The target is gluconokinase from a Rhodospirillaceae bacterium, an enzyme that phosphorylates gluconate. All structures and binding effects here are computed estimates and would need confirming at the bench.

Target sequence: MIIIIMGVSGSGKTTIGIELSKKLGFRFLEGDDFHPPENIIKMKNGVALTDQDRMPWLKTIVSKCEHEIKKGNDLVIACSALKKSYRLVLNNGFEHRFIHLKGDITTIKNRMLGRDHFMPIQLIDSQFATLETPSKDENSISIDIKLPVNNQIEEIVSHLNLTRPVC

Starting binder sequence: MAEKIKEEMAELVRQIAELMERMFVLGRGKKAKFVEIEYANRDLPPEEQRKIFAEDPTLLKLFDIYMEKRRLYKRYAALEEELAAQ

Predicted starting complex, target first:
């Protein structure tokens, strides 16, 4: 099983992903660790990534997922996954759930300024413009980032229990 | 007065953005570990937090940048409140 914590930079994907992985006994993967050097240079300079820039990155994440699933591991992954086309690649036929950490742009910008966020602030407007909110048919829920972390985790766990696969 | 407050707020955002760029570059491959340690220890006094980060020279450098970023943000937030009171 693969749980993808998605959302724009500054939504808390890494914190929620780590805490959820501890709660479930799942392994955690930080999607930002798998960007090729070309993408790192663009993001450092505040240049938005294109779909073409993201595709090798997404395929690397899928490859890591395949490796872990073959080892018998379940995963929590922090990955922005802003477009439906990206989510289709990440899905890759695995049993999966998308968890959208949802917040308004003002809340997100203030968090990026005041917290331990690693993404350059210039990229946030592009991420909101790119975001295609997950539809109900994508095995997804939205979680309000204004909730305390423990409450966000409990909502996610409750959702997972209600949507357990048959058998 | 409001114009001077807005000018200082804009300069603080520029300085914070520069610190964020330094964290982005320096923190490659270290983000998850830094976030985990910060979240688990955020209620400790800063000098106690620093000792925990000191086990890894890169994490320690990230922590010092992060603490300066937080100092600048506290000033920004205070100015934002002052502006809203006008």
């Amino acid at each position: 099983m693969i749980i993808i914590i998605m959302g724009v930079s500054g939504s808390g994907k890494t914190t929620i992903g780590i805490e959820l992985s501890k709660k479930l006994g799942f392994r955690f993967l930080e999607g930002d660790d798998f960007h090729p050097p070309e993408n790192i240079i663009k993001m450092k300079n505040g240049v938005a990534l294109t779909d073409q820039d993201r595709m090798p990155w997404l395929k690397t994440i899928v490859s890591k997922c395949e490796h872990e699933i073959k080892k018998g591991n379940d995963l929590v992954i922090a990955c922005s996954a802003l477009k439906k086309s990206y989510r289709l690649v990440l899905n890759n036929g695995f049993e999966h759930r998308f968890i959208h950490l949802k917040g308004d742009i003002t809340t997100i910008k203030n968090r990026m300024l005041g917290r331990d966020h690693f993404m350059p602030i210039q990229l946030i407007d592009s991420q909101f413009a790119t975001l295609e909110t997950p539809s109900k048919d994508e095995n997804s829920i939205s979680i309000d980032i204004k909730l305390p972390v423990n409450n966000q985790i409990e909502e996610i766990v409750s959702h997972l229990n209600l949507t357990r696969p048959v058998c | 007065m409001a114009e001077k407050i807005k000018e200082e707020m804009a300069e603080l955002v520029r300085q914070i953005a520069e610190l964020m760029e330094r964290m982005f570059v320096l923190g490659r491959g270290k983000k998850a570990k830094f976030v985990e340690i910060e979240y688990a220890n955020r209620d400790l006094p800063p000098e106690e937090q620093r000792k925990i980060f000191a086990e890894d020279p890169t994490l320690l450098k990230l922590f010092d940048i992060y603490m300066e970023k937080r100092r600048l943000y506290k000033r920004y937030a205070a100015l934002e409140e002052e502006l809203a009171a006008q």

In this 86-residue minibinder, helix 1 rests against the target's Ile40 to Lys44 and Met112 to Ile121 stretches. Helix 2 reaches target Thr14 to Lys22 and forms salt bridges, while helix 4 lies along target Met112 to Asp116. Each mutant is made from the working design, the best so far, and compared with it. Substitutions always refer to the binder.

What does M20Q + F24L do? Binder Met20 touches target Met112 and Ile121, while Phe24 contacts target Ile40, Met43, Lys44 and Phe118 to Pro120.

Prediction: The mutant underperforms in silico. Gln20 hydrogen-bonds to the target's Met119 backbone and touches Pro120, but Leu24 only grazes target Phe118. Lost nonpolar packing probably outweighs the new bond.

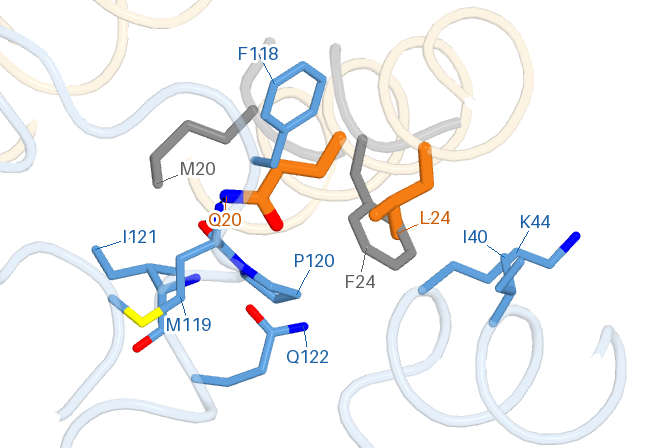
M20Q + F24L near target Ile40, Lys44 and Phe118 to Gln122, with old side chains gray, new ones orange and target residues blue. Dashes in these pictures mark polar contacts in a single prediction; only those that persist from model to model count as bonds in the text.

How does G29L + F34Q fare? Binder Gly29, in a loop, brushes target Asp33, and binder Phe34 lies against target Asp116 and Phe118.

Prediction: This is a large predicted loss, with no reliable pose. The loop may need glycine's flexibility, or the interface may need the ring.

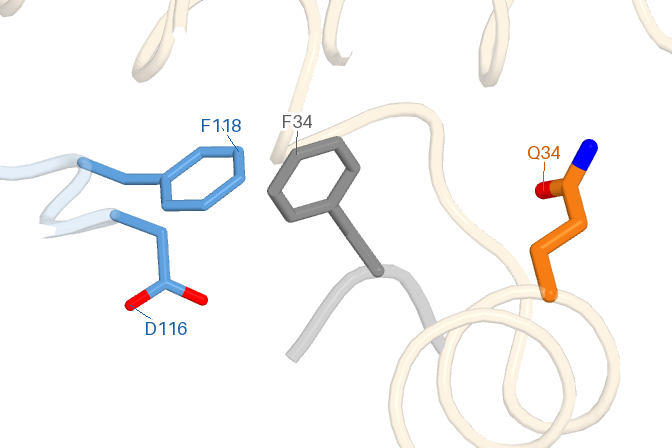
F34Q overlaid on the earlier pose, beside target Asp116 and Phe118.

What follows from M20F + K69Q? Binder Met20 contacts target Met112 and Ile121, and Lys69 hydrogen-bonds to the backbone of target Met112, Leu113 and Arg115.

Prediction: The pair is predicted to be helpful and enters the working design. Phe20 spreads across target Met43, Lys44, Phe118, Met119 and Pro120, while Gln69 just skims target His117. Binder Glu18 and Glu21 gain salt bridges to target Lys44. The ring plausibly suits this largely nonpolar patch, though neither substitution is tested alone.

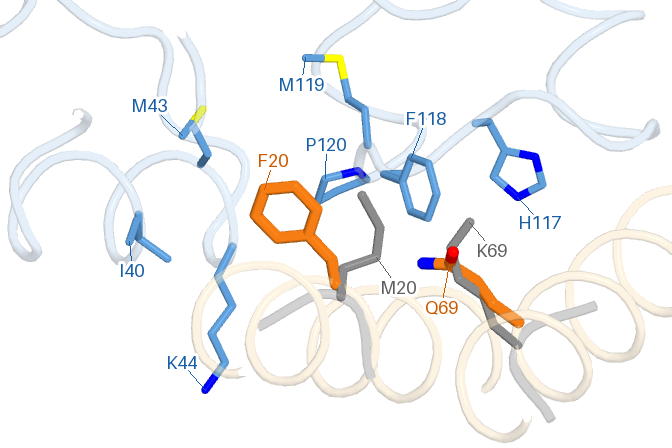
M20F + K69Q near target Met43, Lys44 and His117 to Pro120, with the old binder overlaid on the new pose.

What about F20L + K74E? Binder Phe20 spans the patch just described, and Lys74 hardly reaches target Leu113.

Prediction: The mutant is inferior by the score. Leu20 keeps target Phe118 to Pro120 but loses Met43 and Lys44, and Glu74 stays peripheral. Leucine may be too short to bridge both sides.

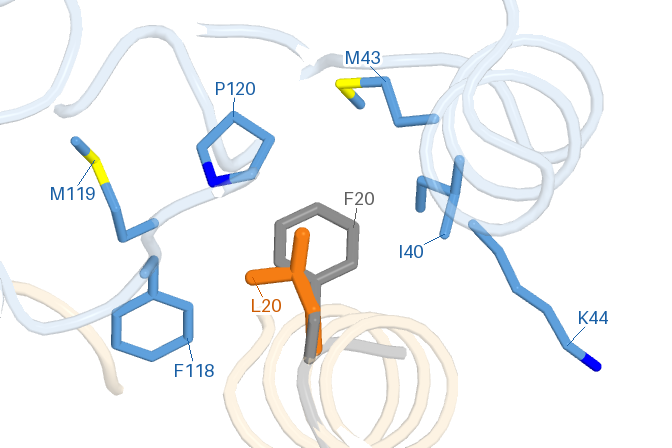
F20L among target Met43, Lys44 and Phe118 to Pro120.

How does E21D + F34V compare? Binder Glu21 forms a salt bridge with target Lys44, and binder Phe34 now only grazes target Phe118.

Prediction: The pair is predicted to be very harmful, leaving no dependable pose. Both residues are less favorable in helices than those they replace, which may matter more than these limited contacts.

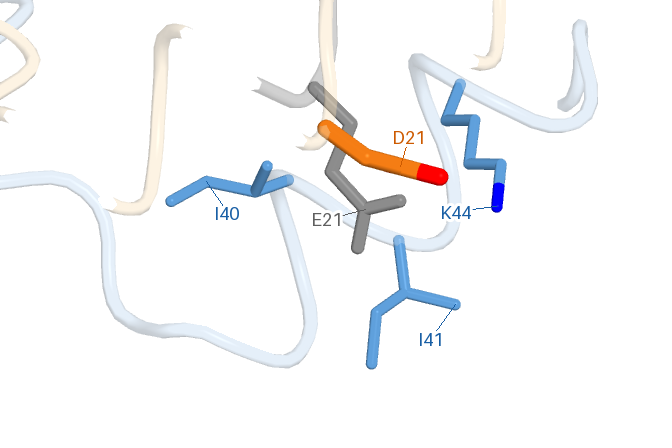
E21D overlaid on the earlier pose, near target Ile40, Ile41 and Lys44.

What happens with A32W + Y73I? Binder Ala32 sits against target Phe28. Binder Tyr73 contacts target Met112, His117 and Ile121 and hydrogen-bonds to the Met119 backbone.

Prediction: The mutant badly underperforms in silico and cannot be placed with confidence. Tryptophan may crowd a snug site, and isoleucine cannot supply tyrosine's hydrogen bond.

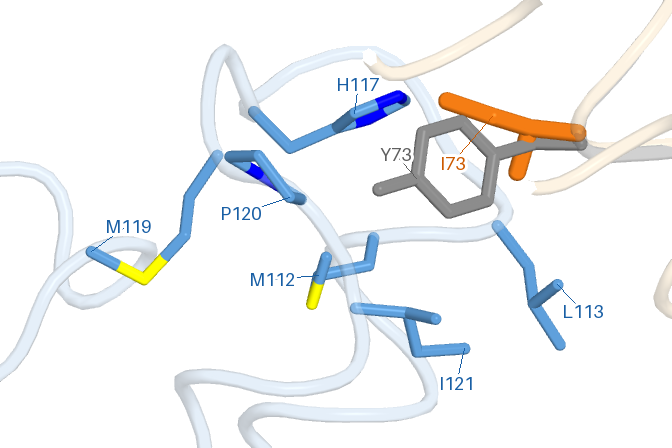
Y73I overlaid on the earlier pose, near target Met112, His117, Met119 and Ile121.

What is the effect of A17I + E21A? Binder Ala17 and Glu21 both touch target Lys44, the latter with a salt bridge.

Prediction: The pair is predicted to be harmless, without improving on the working design. Ile17 reaches target Pro120, and Ala21 still touches Lys44. The salt bridges from binder Glu18 and Glu21 disappear, so they may contribute little, or new packing may compensate.

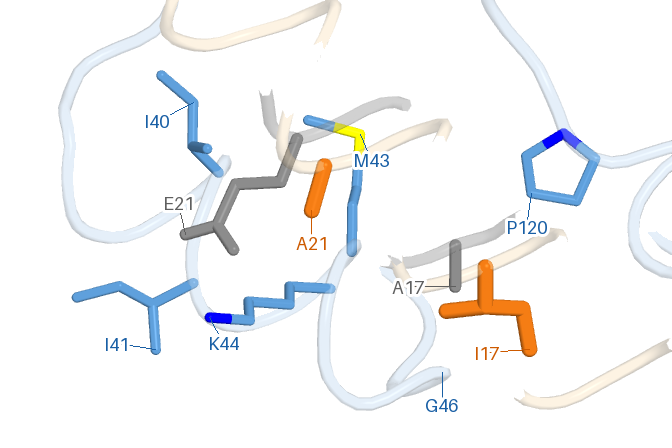
A17I + E21A near target Lys44 and Pro120.

Where does V35S + E36S lead? Binder Val35 contacts target Thr14, Thr15 and Ile18, while Glu36 touches target Ile18 and pairs with Lys22.

Prediction: The result is a predicted loss. Ser35 retains only target Thr14, and Ser36 keeps Ile18 but trades the Lys22 salt bridge for a hydrogen bond. Small polar side chains probably cover this target helix less well.

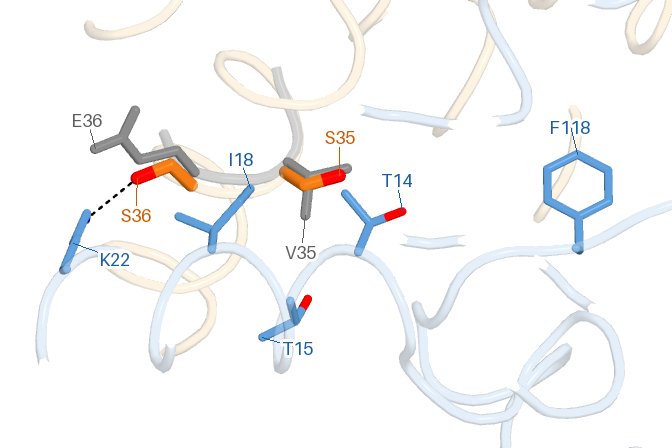
V35S + E36S facing target Thr14, Thr15, Ile18 and Lys22.

What does R28H + R70Q bring? Binder Arg28 hydrogen-bonds to the backbone of target Asp33 and His35, and Arg70 brushes target Gly114.

Prediction: By the score, this mutant is inferior. His28 touches target Asp33 but makes neither bond, and Gln70 only skims target Met112 to Arg115. Arginine's reach and hydrogen-bond donors likely matter at position 28.

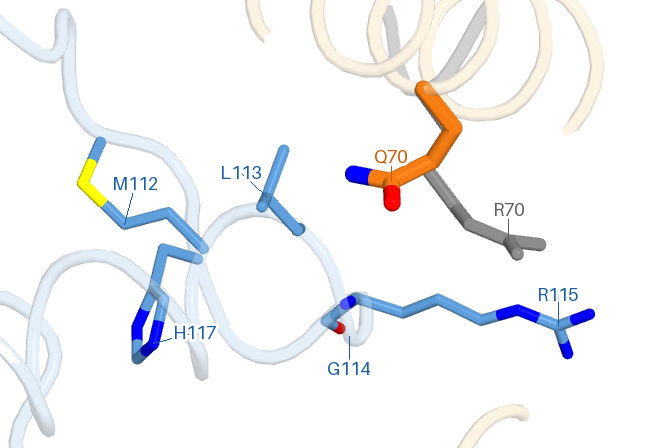
R70Q beside target Met112 to Arg115.

How does F20L + A32G turn out? Binder Phe20 links the target's Met43 and Phe118 regions, and Ala32 meets target Phe28.

Prediction: A large predicted loss results. Leu20 again loses target Met43 and Lys44, and Gly32 makes only glancing contacts. The drop exceeds that of F20L + K74E, suggesting that glycine adds a cost by removing packing or loosening helix 2.

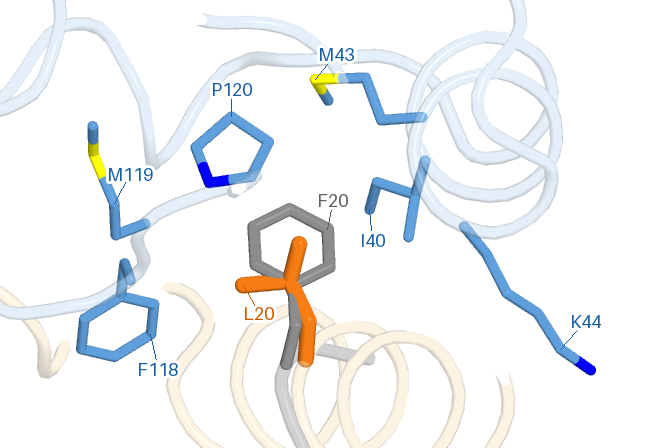
F20L beside target Met43, Lys44 and Phe118 to Pro120.

What comes of F24M + Y39W? Binder Phe24 now touches target Asp32, His35, Ile40 and Met43, and Tyr39 lies on target Thr15, Glu19 and Val149.

Prediction: The mutant outperforms in silico and becomes the working design. Met24 keeps target Asp32 and Ile40, Trp39 keeps tyrosine's partners, and binder Glu38 gains a salt bridge to target Arg115. Flexible methionine may let the binder settle better, but the contacts offer no clear explanation.

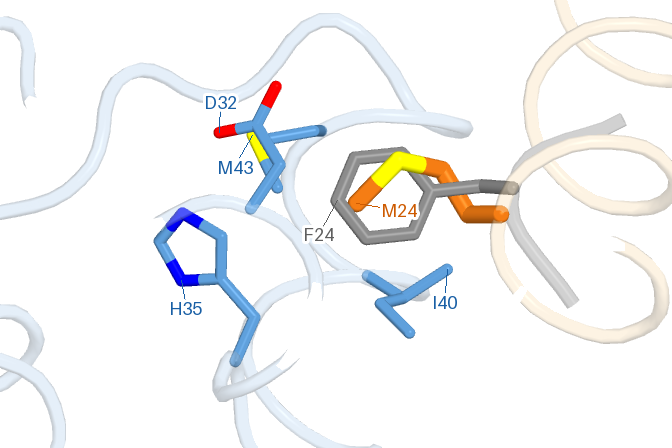
F24M near target Asp32, His35, Ile40 and Met43.

What about G27N + R28L? Binder Gly27 hardly touches target Asp33, while Arg28 bonds to the backbone of target Asp33 and His35.

Prediction: These substitutions are predicted to be strongly harmful. Asn27 adds no firm contact, and Leu28 rests on target Ile40 instead. As with histidine, losing the backbone bonds is a likely cause, though replacing glycine may contribute.

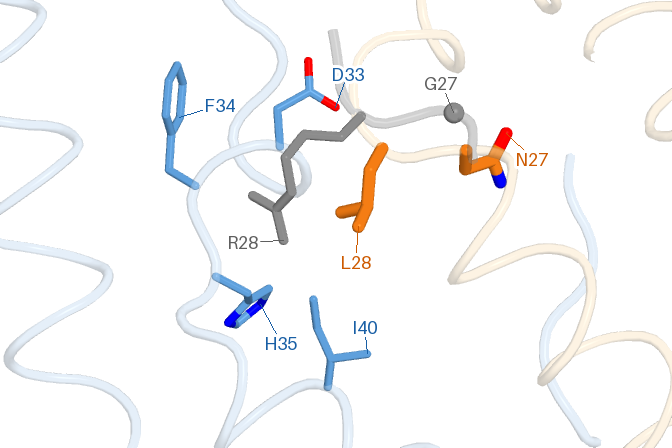
G27N + R28L near target Asp33, His35 and Ile40.

How does A17G + M23F perform? Binder Ala17 touches target Lys44 and Pro120, and Met23 now has no consistent target contact.

Prediction: This is a predicted gain, and both substitutions are carried forward. Gly17 largely withdraws, while Phe23 meets target Phe118. Binder Val35 also reaches that ring, and binder Arg42 pairs with target Asp116. Fuller enclosure of target Phe118 is a plausible reason, although the credit cannot be divided.

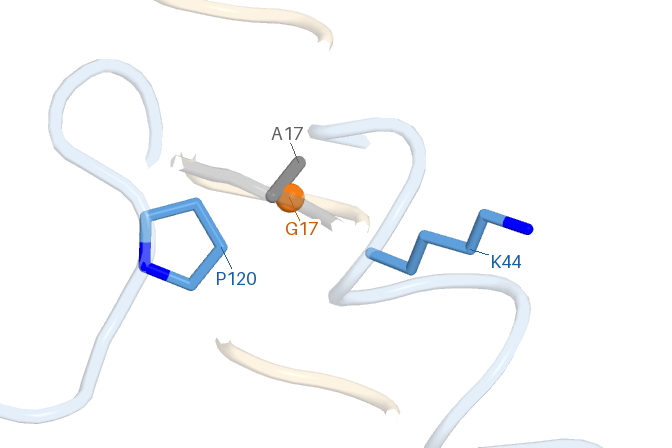
A17G beside target Lys44 and Pro120.

What does W39Y + K74R do? Binder Trp39 contacts target Thr15 and Val149, and Lys74 grazes target Leu113.

Prediction: The mutant is about level by the score and is not kept. Tyr39 retains both partners and adds target Glu19, while Arg74 remains marginal. Either aromatic residue seems adequate at position 39.

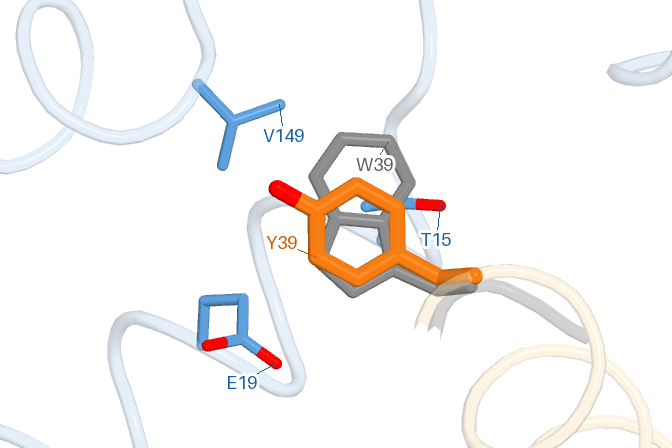
W39Y against target Thr15, Glu19 and Val149.

What follows from A32L + F34Y? Binder Ala32 touches target Phe28, and binder Phe34 touches target Phe118.

Prediction: The mutant is far inferior by the score, with no trustworthy pose. Leucine may overfill alanine's space, or tyrosine's hydroxyl may fit poorly. Every mutant altering either position loses heavily, though always with a second substitution present.

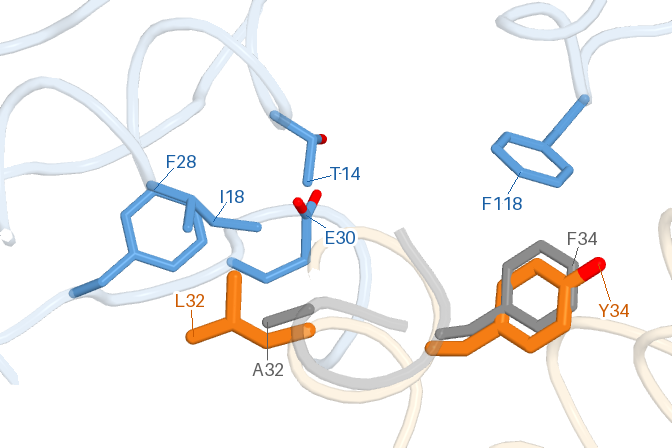
A32L + F34Y overlaid on the earlier pose, near target Ile18, Phe28 and Phe118.

How does K6R + E21A fare? Binder Lys6 makes no lasting target contact, while Glu21 touches target Ile40 and pairs with Lys44.

Prediction: The pair is predicted to be harmless but brings no gain, and is set aside. Arg6 stays off the interface, and Ala21 still touches target Lys44. This salt bridge again appears dispensable.

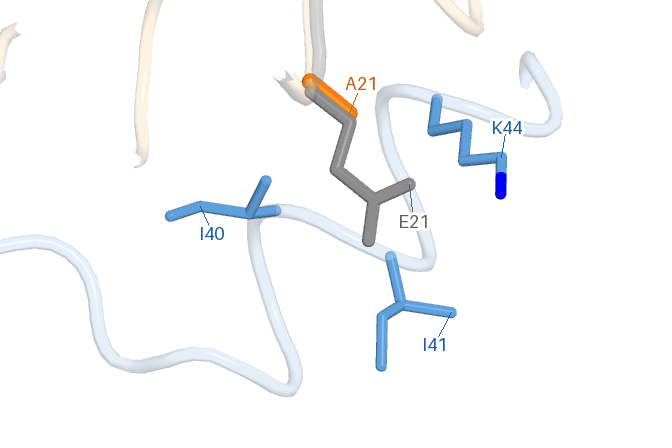
E21A near target Ile40, Ile41 and Lys44.

The best design overall carries A17G + M20F + M23F + F24M + Y39W + K69Q. It is far superior to the start by the score, and its interface is predicted with confidence.

Final binder sequence: MAEKIKEEMAELVRQIGELFERFMVLGRGKKAKFVEIEWANRDLPPEEQRKIFAEDPTLLKLFDIYMEQRRLYKRYAALEEELAAQ

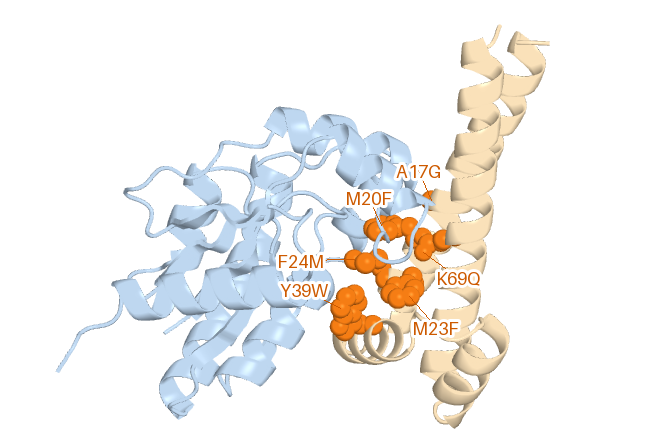
The final complex, with the target pale blue, the binder pale orange and side chains that differ from the start as orange spheres.

For this target, the predictions favor nonpolar packing around its Phe118, supplied by binder Phe20, Phe23, Phe34 and Val35. Binder position 20 does best with a ring that also reaches target Met43, and methionine suits position 24. Polar support comes from binder Arg28 and Tyr73 bonding to the target backbone, and from binder Lys31 and Glu36 pairing with opposite charges. Binder position 32 appears to need alanine against target Phe28, while 39 accepts tyrosine or tryptophan and 21 tolerates alanine.

The predictions argue against shrinking binder Phe20, replacing Arg28, Ala32, Phe34 or Tyr73, putting serines at 35 and 36, or adding bulk at Gly27 and Gly29. Because substitutions come in pairs, each single-position preference remains an inference.